Mutations in an antibody Fv modelled against ribosomal protein bS6

The target is small ribosomal subunit protein bS6 from the Microgenomates group, possibly a single domain of it.

Target sequence: MQKYELTLVLDGKDSAAKKKAVTESIEKIVALGKGKINKANEWGVRDLAYKIGKSTSGVYLHFPLELETEVAQNLLAKIRANEDIIRHLLVKQGR

Starting Fv, with heavy chain (HC) and light chain (LC) each numbered sequentially: VH: EVQLLESGGGLVQPGGSLRLSCAASGFTLKRYFMAWVRQAPGKGLEWVSLLDQFTGSTYYADSVKGRFTISRDNSKNTLFLQMNRLRVEDTAVYFCVRVDIGEGFIMDLWGRGTLVTVSS VL: DIQMTQSPSTLSASVGDRVTMTCRASQTIDNHLAWYQQKPGKAPKLLIYQANKLQSGIPSRFSGSGSGTEFTLTISSLQPDDVATYYCQQNWVGYTFGLGTKVEIK

Co-folded model of the target and the binder:
């Protein structure tokens, strides 16, 4: 198990249902990989420093994770394929 | 006009401590992730630390974890790096770096750097 | 950690030459690759992000290509102002830099 910090950026105008669906998708991938997800945090809507496509604001979701390296790679592939996720950052927290 | 300016570098003995400051101007620090990247003399670049301005989460390279602490004072638009238990291997120019979220967490703005020398 | 290997370590060329240098990742990083230019005594400057997108204010003679594990930075017509060390950097998982390619005029 390795500790990771995941940050996701979604369109700031996305519905609560869409944000919940993204959160549940992350939780499902982590659970299937027998990882651990600590409490996800939503930091609300922020104006983006730059326009991303049509989005001028973003909502930030943050997930403290414990994953095997293989599961982290699978998670990144799923995130990359999810059109509702504008941007992502995954940082390995070393032991 | 948009710039980062590091200060606080200098000569320190092994085991000592040093605190770096990075003053931001022309933009608001709290709207970006911020990082420290270092470069040993004549060597390449090494990421040191990252601060998530939204969650307050801090991230460190294994080589500095437990010894360095990244922090900020948003009211002064200033980033800090507290460096404890310094080693000769920590000798480097330290760059303050802005991380732009909109284009994929890229390091789009770098300060001039401040030199830290750890020597007996 | 994801290791970044740059080649060549030093590259000598004439003004006007087309110059290429490469960066290899130890695992796939998709398109999460940036290129930086650093002149002696100066901070690095972002040239290319997301493998092939030119940063604002960077001359169009610079271009990037590649995905997955293999990436290339090209200078279509080398200028004296391009003498520098060039670093690649991945941000797929954390941040890791290559060791650089030093470009010289012969």
């Amino acid at each position: 198990m390795q500790k990771y910090e995941l940050t996701l950026v979604l369109d700031g105008k996305d519905s609560a249902a869409k944000k919940k669906a993204v959160t549940e998708s992350i939780e499902k991938i982590v659970a299937l990989g027998k990882g651990k997800i600590n409490k996800a945090n939503e930091w609300g809507v922020r104006d983006l420093a730059y326009k991303i496509g049509k989005s001028t604001s973003g909502v930030y979701l943050h997930f403290p994770l414990e994953l095997e390296t293989e599961v982290a790679q699978n998670l990144l592939a799923k995130i990359r394929a999810n059109e509702d996720i504008i941007r992502h950052l995954l940082v390995k927290q070393g032991r | 006009e948009v710039q980062l300016l590091e200060s606080g570098g200098g000569l320190v003995q092994p085991g000592g401590s040093l605190r770096l400051s990075c003053a931001a101007s022309g933009f608001t620090l709290k709207r970006y992730f911020m990082a420290w990247v270092r470069q040993a003399p004549g060597k390449g670049l090494e990421w040191v630390s990252l601060l998530d301005q939204f969650t307050g989460s801090t991230y460190y390279a294994d080589s500095v974890k437990g010894r360095f602490t990244i922090s900020r004072d948003n009211s002064k638009n200033t980033l800090f790096l507290q460096m404890n238990r310094l080693r000769v291997e920590d000798t480097a120019v330290y760059f303050c770096v802005r991380v732009d979220i909109g284009e994929g967490f890229i390091m789009d703005l770098w300060g001039r750097g401040t030199l830290v020398t750890v020597s007996s | 950690d994801i290791q970044m290997t740059q080649s060549p370590s030093t590259l000598s060329a004439s003004v006007g030459d087309r110059v290429t240098m490469t960066c290899r990742a130890s695992q796939t990083i998709d398109n999460h690759l940036a290129w930086y230019q650093q002149k002696p005594g100066k901070a690095p400057k972002l040239l290319i992000y997301q493998a092939n997108k030119l940063q604002s204010g960077i001359p169009s003679r610079f271009s990037g290509s590649g995905s997955g594990t293999e990436f290339t930075l090209t200078i279509s017509s080398l200028q004296p102002d391009d003498v520098a060390t060039y670093y690649c950097q991945q941000n797929w998982v954390g941040y890791t830099f290559g060791l650089g390619t030093k470009v010289e005029i012969k």

All structures and outcomes here reflect how a computational model sees the interface, and none is a laboratory measurement.

The mutant HC L50→A, in CDR-H2, comes out far behind the starting sequence in the prediction. The leucine only grazes target L89 and V91, yet with alanine the complex cannot be placed reliably. Such light contact hardly explains the loss, and the leucine may instead support neighboring binder side chains.

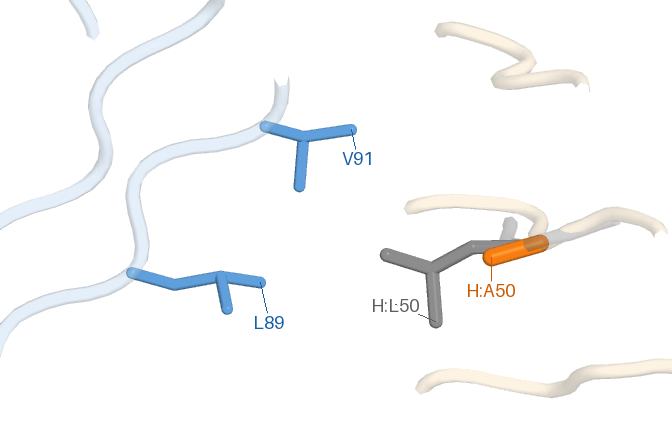
HC L50→A beside target L89 and V91, with the old side chain in gray, the new one in orange and target residues in blue. Here and below, any dashes link polar atoms that lie close in one sampled model; the text goes by what most predictions agree on, which may be fewer bonds.

HC F54→Y, also in CDR-H2, is computed to be neutral and is not kept. The phenylalanine lies against target W43, R46 and Y60, and tyrosine retains R46 and Y60 but leaves W43. Elsewhere, LC V93 picks up target Y4, while HC T58 loses its backbone hydrogen bond to target Q93.

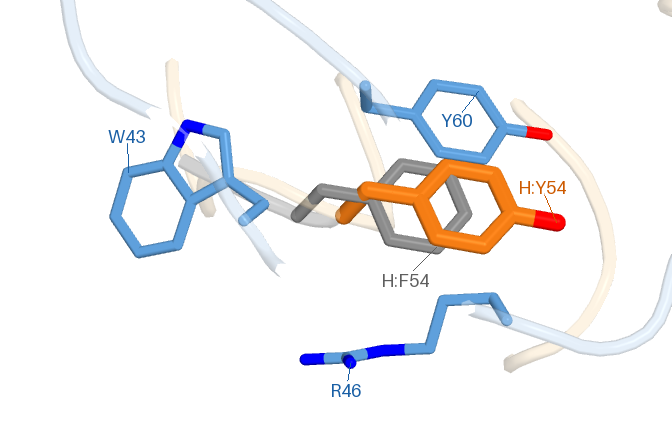
HC F54→Y with target W43, R46 and Y60.

In CDR-H1, HC F33→D is computed to be strongly unfavorable. The parent ring rests on target L89, whereas the mutant has no dependable binding geometry. A short, charged side chain is probably costly to bury against this hydrophobic strand residue.

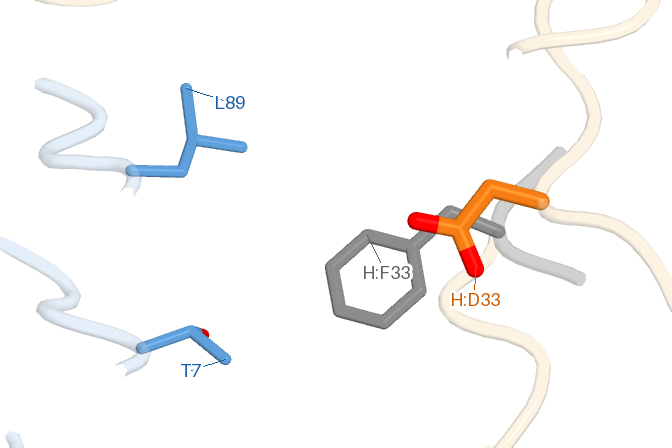
HC F33→D with target T7 and L89.

The double mutant HC S57→T/G102→Y comes out level with the parent sequence, which stays in place. In CDR-H2, threonine turns a faint contact with target H62 into packing on E5 and H62. In CDR-H3, tyrosine keeps the glycine's backbone hydrogen bond to target R87 and reaches Y50 and I52. These gains may be offset by HC F54 leaving target W43 and HC D100 leaving target Y50.

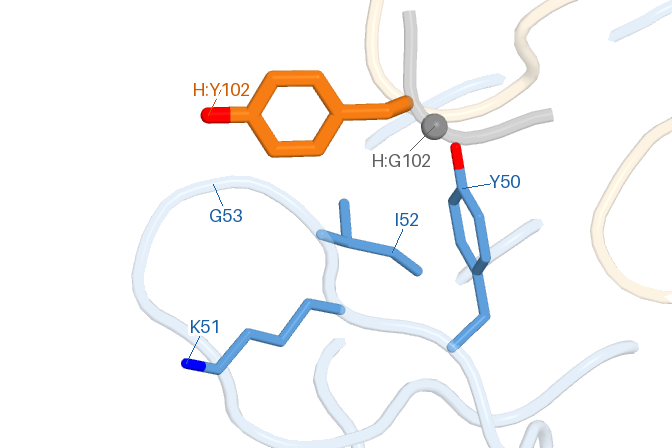
HC G102→Y with target Y50, K51, I52 and G53.

LC Y95→S, in CDR-L3, falls far behind in the prediction. The tyrosine meets target L89, the residue that HC F33 also covers, and with serine no reliable complex emerges. Serine preserves a hydroxyl but not the ring, which suggests that bulk over L89 is what matters.

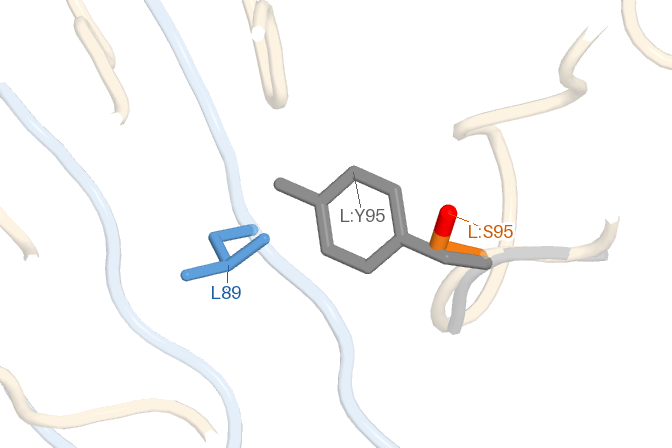
LC Y95→S with target L89.

The pair HC F54→Y/LC W92→L is computed to be highly unfavorable. The CDR-L3 tryptophan hydrogen-bonds to target Q73 and lies against L76 and H88, and the mutant settles into no trustworthy arrangement. Because HC F54→Y is neutral alone, the likely cause is the leucine, which has less surface and no side-chain hydrogen-bond donor.

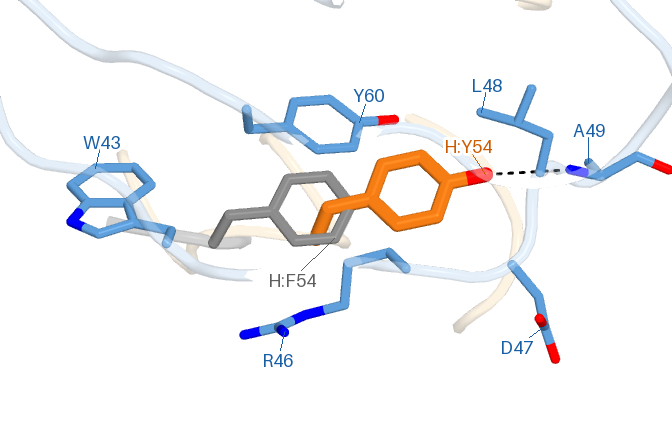
HC F54→Y with target W43, R46, D47, L48, A49 and Y60.

HC D108→R, in CDR-H3, makes essentially no difference to the prediction and is dropped. The aspartate just brushes target Y50, and the arginine finds no lasting partner, although HC F54 slips off target W43. The position seems too peripheral for its charge to count.

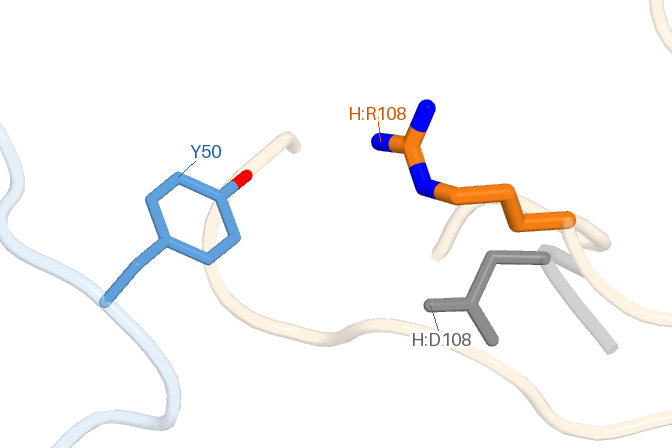
HC D108→R with target Y50.

HC T55→I/LC N31→D comes out ahead in the prediction and becomes the parent sequence. In CDR-H2, isoleucine meets target W43 and H62 as threonine does, but offers their rings a more hydrophobic surface. In CDR-L1, aspartate gives up the asparagine's hydrogen bond to target R80 without a stable replacement. Better packing is a plausible explanation, but neither mutation is tested alone.

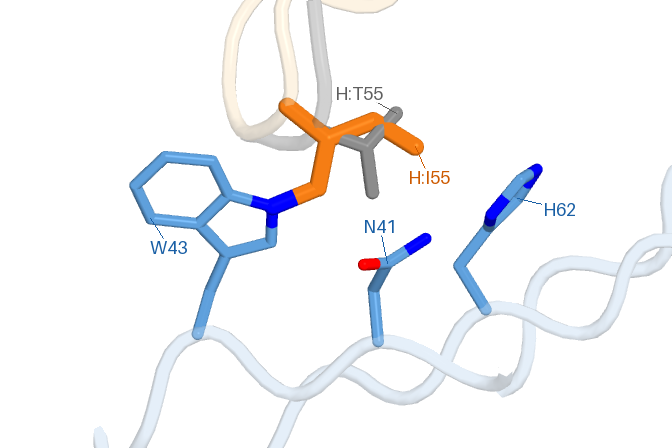
HC T55→I with target N41, W43 and H62.

With HC F54→L/R98→F, the prediction is about unchanged, and neither mutation is retained. Leucine keeps the contacts with target R46 and Y60 but not W43, so an aromatic ring appears dispensable here. HC position 98, in CDR-H3, has no persistent contact with the target as either residue.

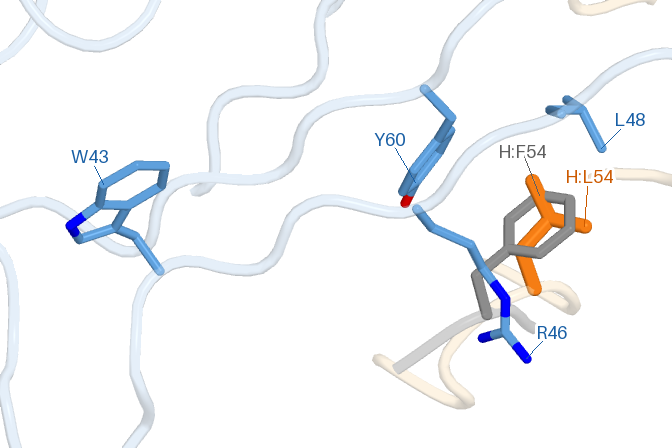
HC F54→L with target W43, R46, L48 and Y60.

The CDR-H2 mutation HC D52→N is computed to be favorable and is carried forward. Both side chains lightly touch target T7 and H62, and asparagine also grazes W43. Around it, HC F33 gains packing on W43, and HC R31 hydrogen-bonds to the backbone of target R46 and D47. HC G102 and HC F105 lose their contacts with target R87, and LC W92 loses its bond to target Q73. A neutral amide may be easier to bury here than a carboxylate.

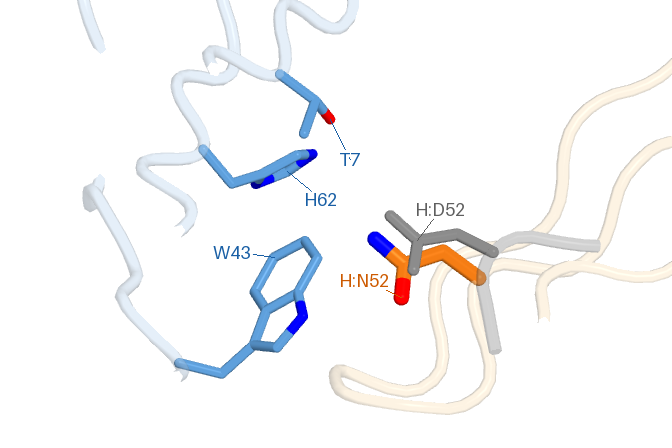
HC D52→N with target T7, W43 and H62.

HC F33→Q comes out far behind the new parent sequence in the prediction. Phenylalanine now packs against both target W43 and L89, while glutamine scarcely reaches either, and HC R31 loses its bond to the target R46 backbone. Together with the aspartate mutant, this points to a need for a large nonpolar side chain, since an uncharged polar one also fares poorly.

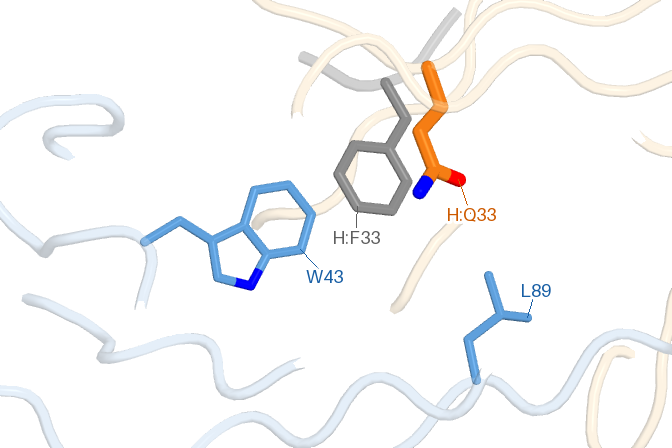
HC F33→Q with target W43 and L89.

HC Y59→A, in CDR-H2, moves ahead in the prediction and joins the parent sequence. The tyrosine packs against target E5, V91 and Q93 and hydrogen-bonds to H62, whereas alanine makes only glancing contacts. However, the adjacent framework gains hydrogen bonds: HC Y60 to target G94 through both backbones, HC D62 to the target R95 backbone, and HC K65 to target Q93. Removing the ring apparently lets the target's C-terminal tail lie along the framework.

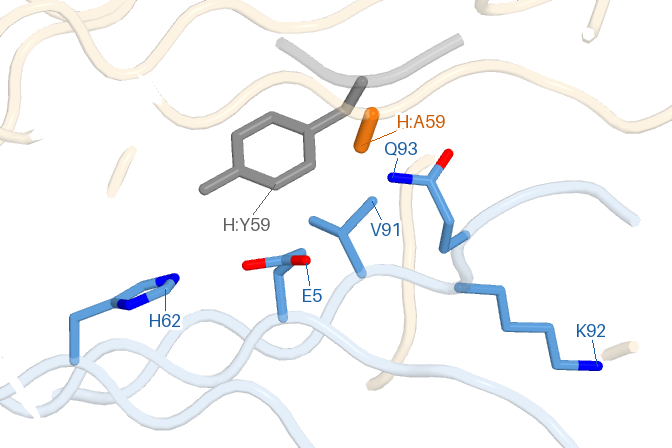
HC Y59→A with target E5, H62, V91, K92 and Q93.

HC F54→W/G102→M is computed to be unfavorable. Tryptophan exchanges the phenylalanine's current partners, target W43 and V45, for R46. Methionine, in place of a glycine with only faint contacts, packs against target Y50 and restores the backbone bond to R87. Meanwhile, HC R31 and HC I101 lose hydrogen bonds to target R46 and Y60, respectively, and HC E103 leaves target Y50. The added bulk may displace the loops, though neither mutation can be singled out.

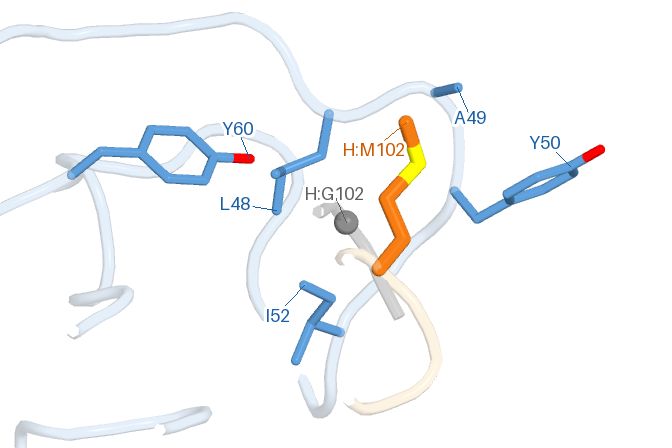
HC G102→M with target L48, A49, Y50, I52 and Y60.

The prediction puts HC F33→H/F105→L far behind. In the parent sequence, HC F33 covers target W43 and L89, and HC F105 in CDR-H3 spans target T7, V9, Y60, H88 and L89. The mutant yields no credible complex. One ring becomes more polar and the other is lost, which probably disrupts packing on the target's sheet, but their separate effects are unknown.

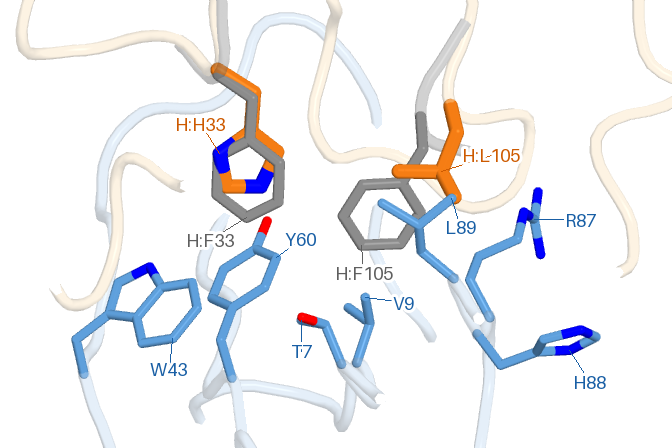
HC F33→H/F105→L, overlaid on the parent complex, with target T7, V9, W43, Y60, R87, H88 and L89.

LC H32→Y, in CDR-L1, comes out ahead in the prediction and is adopted. Histidine packs only against target H88. Tyrosine extends that packing to R80 and R87 and hydrogen-bonds to both the backbone and side chain of H88. Its larger ring likely suits the flanking arginines, while its hydroxyl can supply the polar contacts.

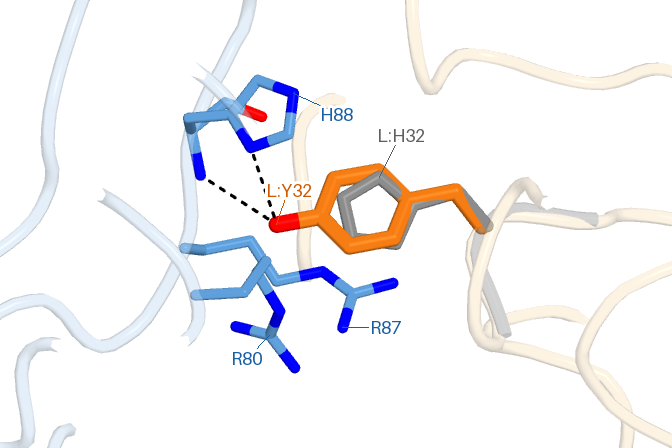
LC H32→Y with target R80, R87 and H88.

At the same position, LC Y32→E is computed to be strongly unfavorable. Glutamate forms a salt bridge with target R80, as does LC D31, but the ring packing and the hydrogen bonds to H88 disappear. LC K53 also ends up near the like charge of target R87, and HC R31 and HC D100 lose hydrogen bonds to target R46 and Y50. Charge pairing does not appear to make up for the tyrosine.

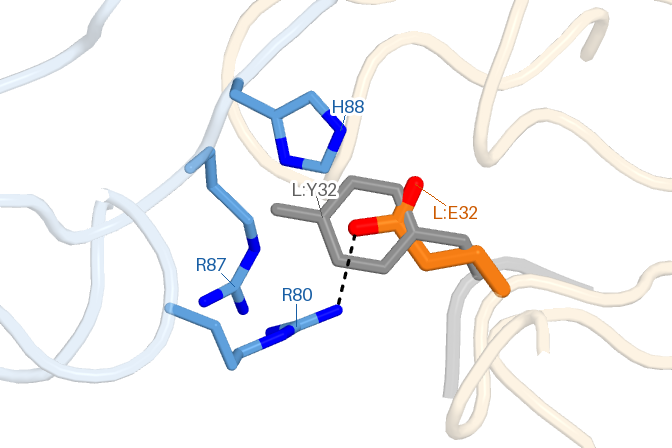
LC Y32→E with target R80, R87 and H88.

The best design carries HC D52→N/T55→I/Y59→A and LC N31→D/H32→Y. It comes out far ahead of the starting sequence in the prediction, with a confidently modelled interface.

Final sequence: VH: EVQLLESGGGLVQPGGSLRLSCAASGFTLKRYFMAWVRQAPGKGLEWVSLLNQFIGSTAYADSVKGRFTISRDNSKNTLFLQMNRLRVEDTAVYFCVRVDIGEGFIMDLWGRGTLVTVSS VL: DIQMTQSPSTLSASVGDRVTMTCRASQTIDDYLAWYQQKPGKAPKLLIYQANKLQSGIPSRFSGSGSGTEFTLTISSLQPDDVATYYCQQNWVGYTFGLGTKVEIK

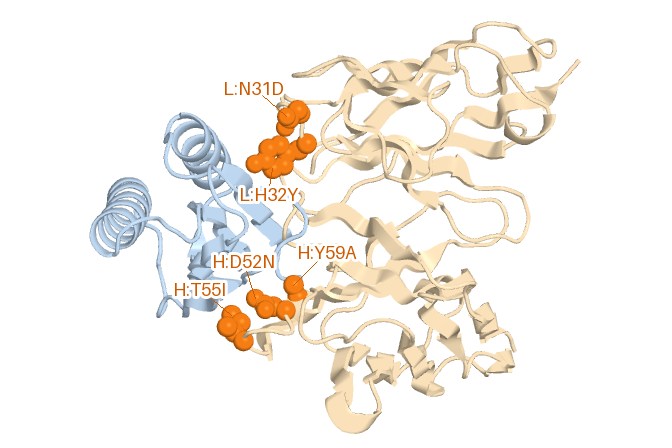
The final complex, with the target in pale blue, the binder in pale orange and side chains that differ from the start as orange spheres.

Overall, the predictions favor large hydrophobic side chains over the target's sheet. HC F33 and LC Y95 cover target L89, with leucine at HC 50 nearby and HC F105 spanning the adjacent strands. Near target W43, they favor neutral asparagine at HC 52 and accommodate isoleucine at HC 55, while HC 54 tolerates phenylalanine, tyrosine or leucine. Around target R80, R87 and H88, they favor the aromatic hydrogen-bond donors LC Y32 and LC W92, flanked by LC D30 and LC D31, which pair with the arginines in the final model. A small residue at HC 59 appears to leave room for the target's tail. The changes to avoid are polar residues at HC 33, truncation of HC L50 or LC Y95, trading LC Y32 for a salt bridge, and probably shrinking LC W92 or enlarging HC 54 and HC 102 together.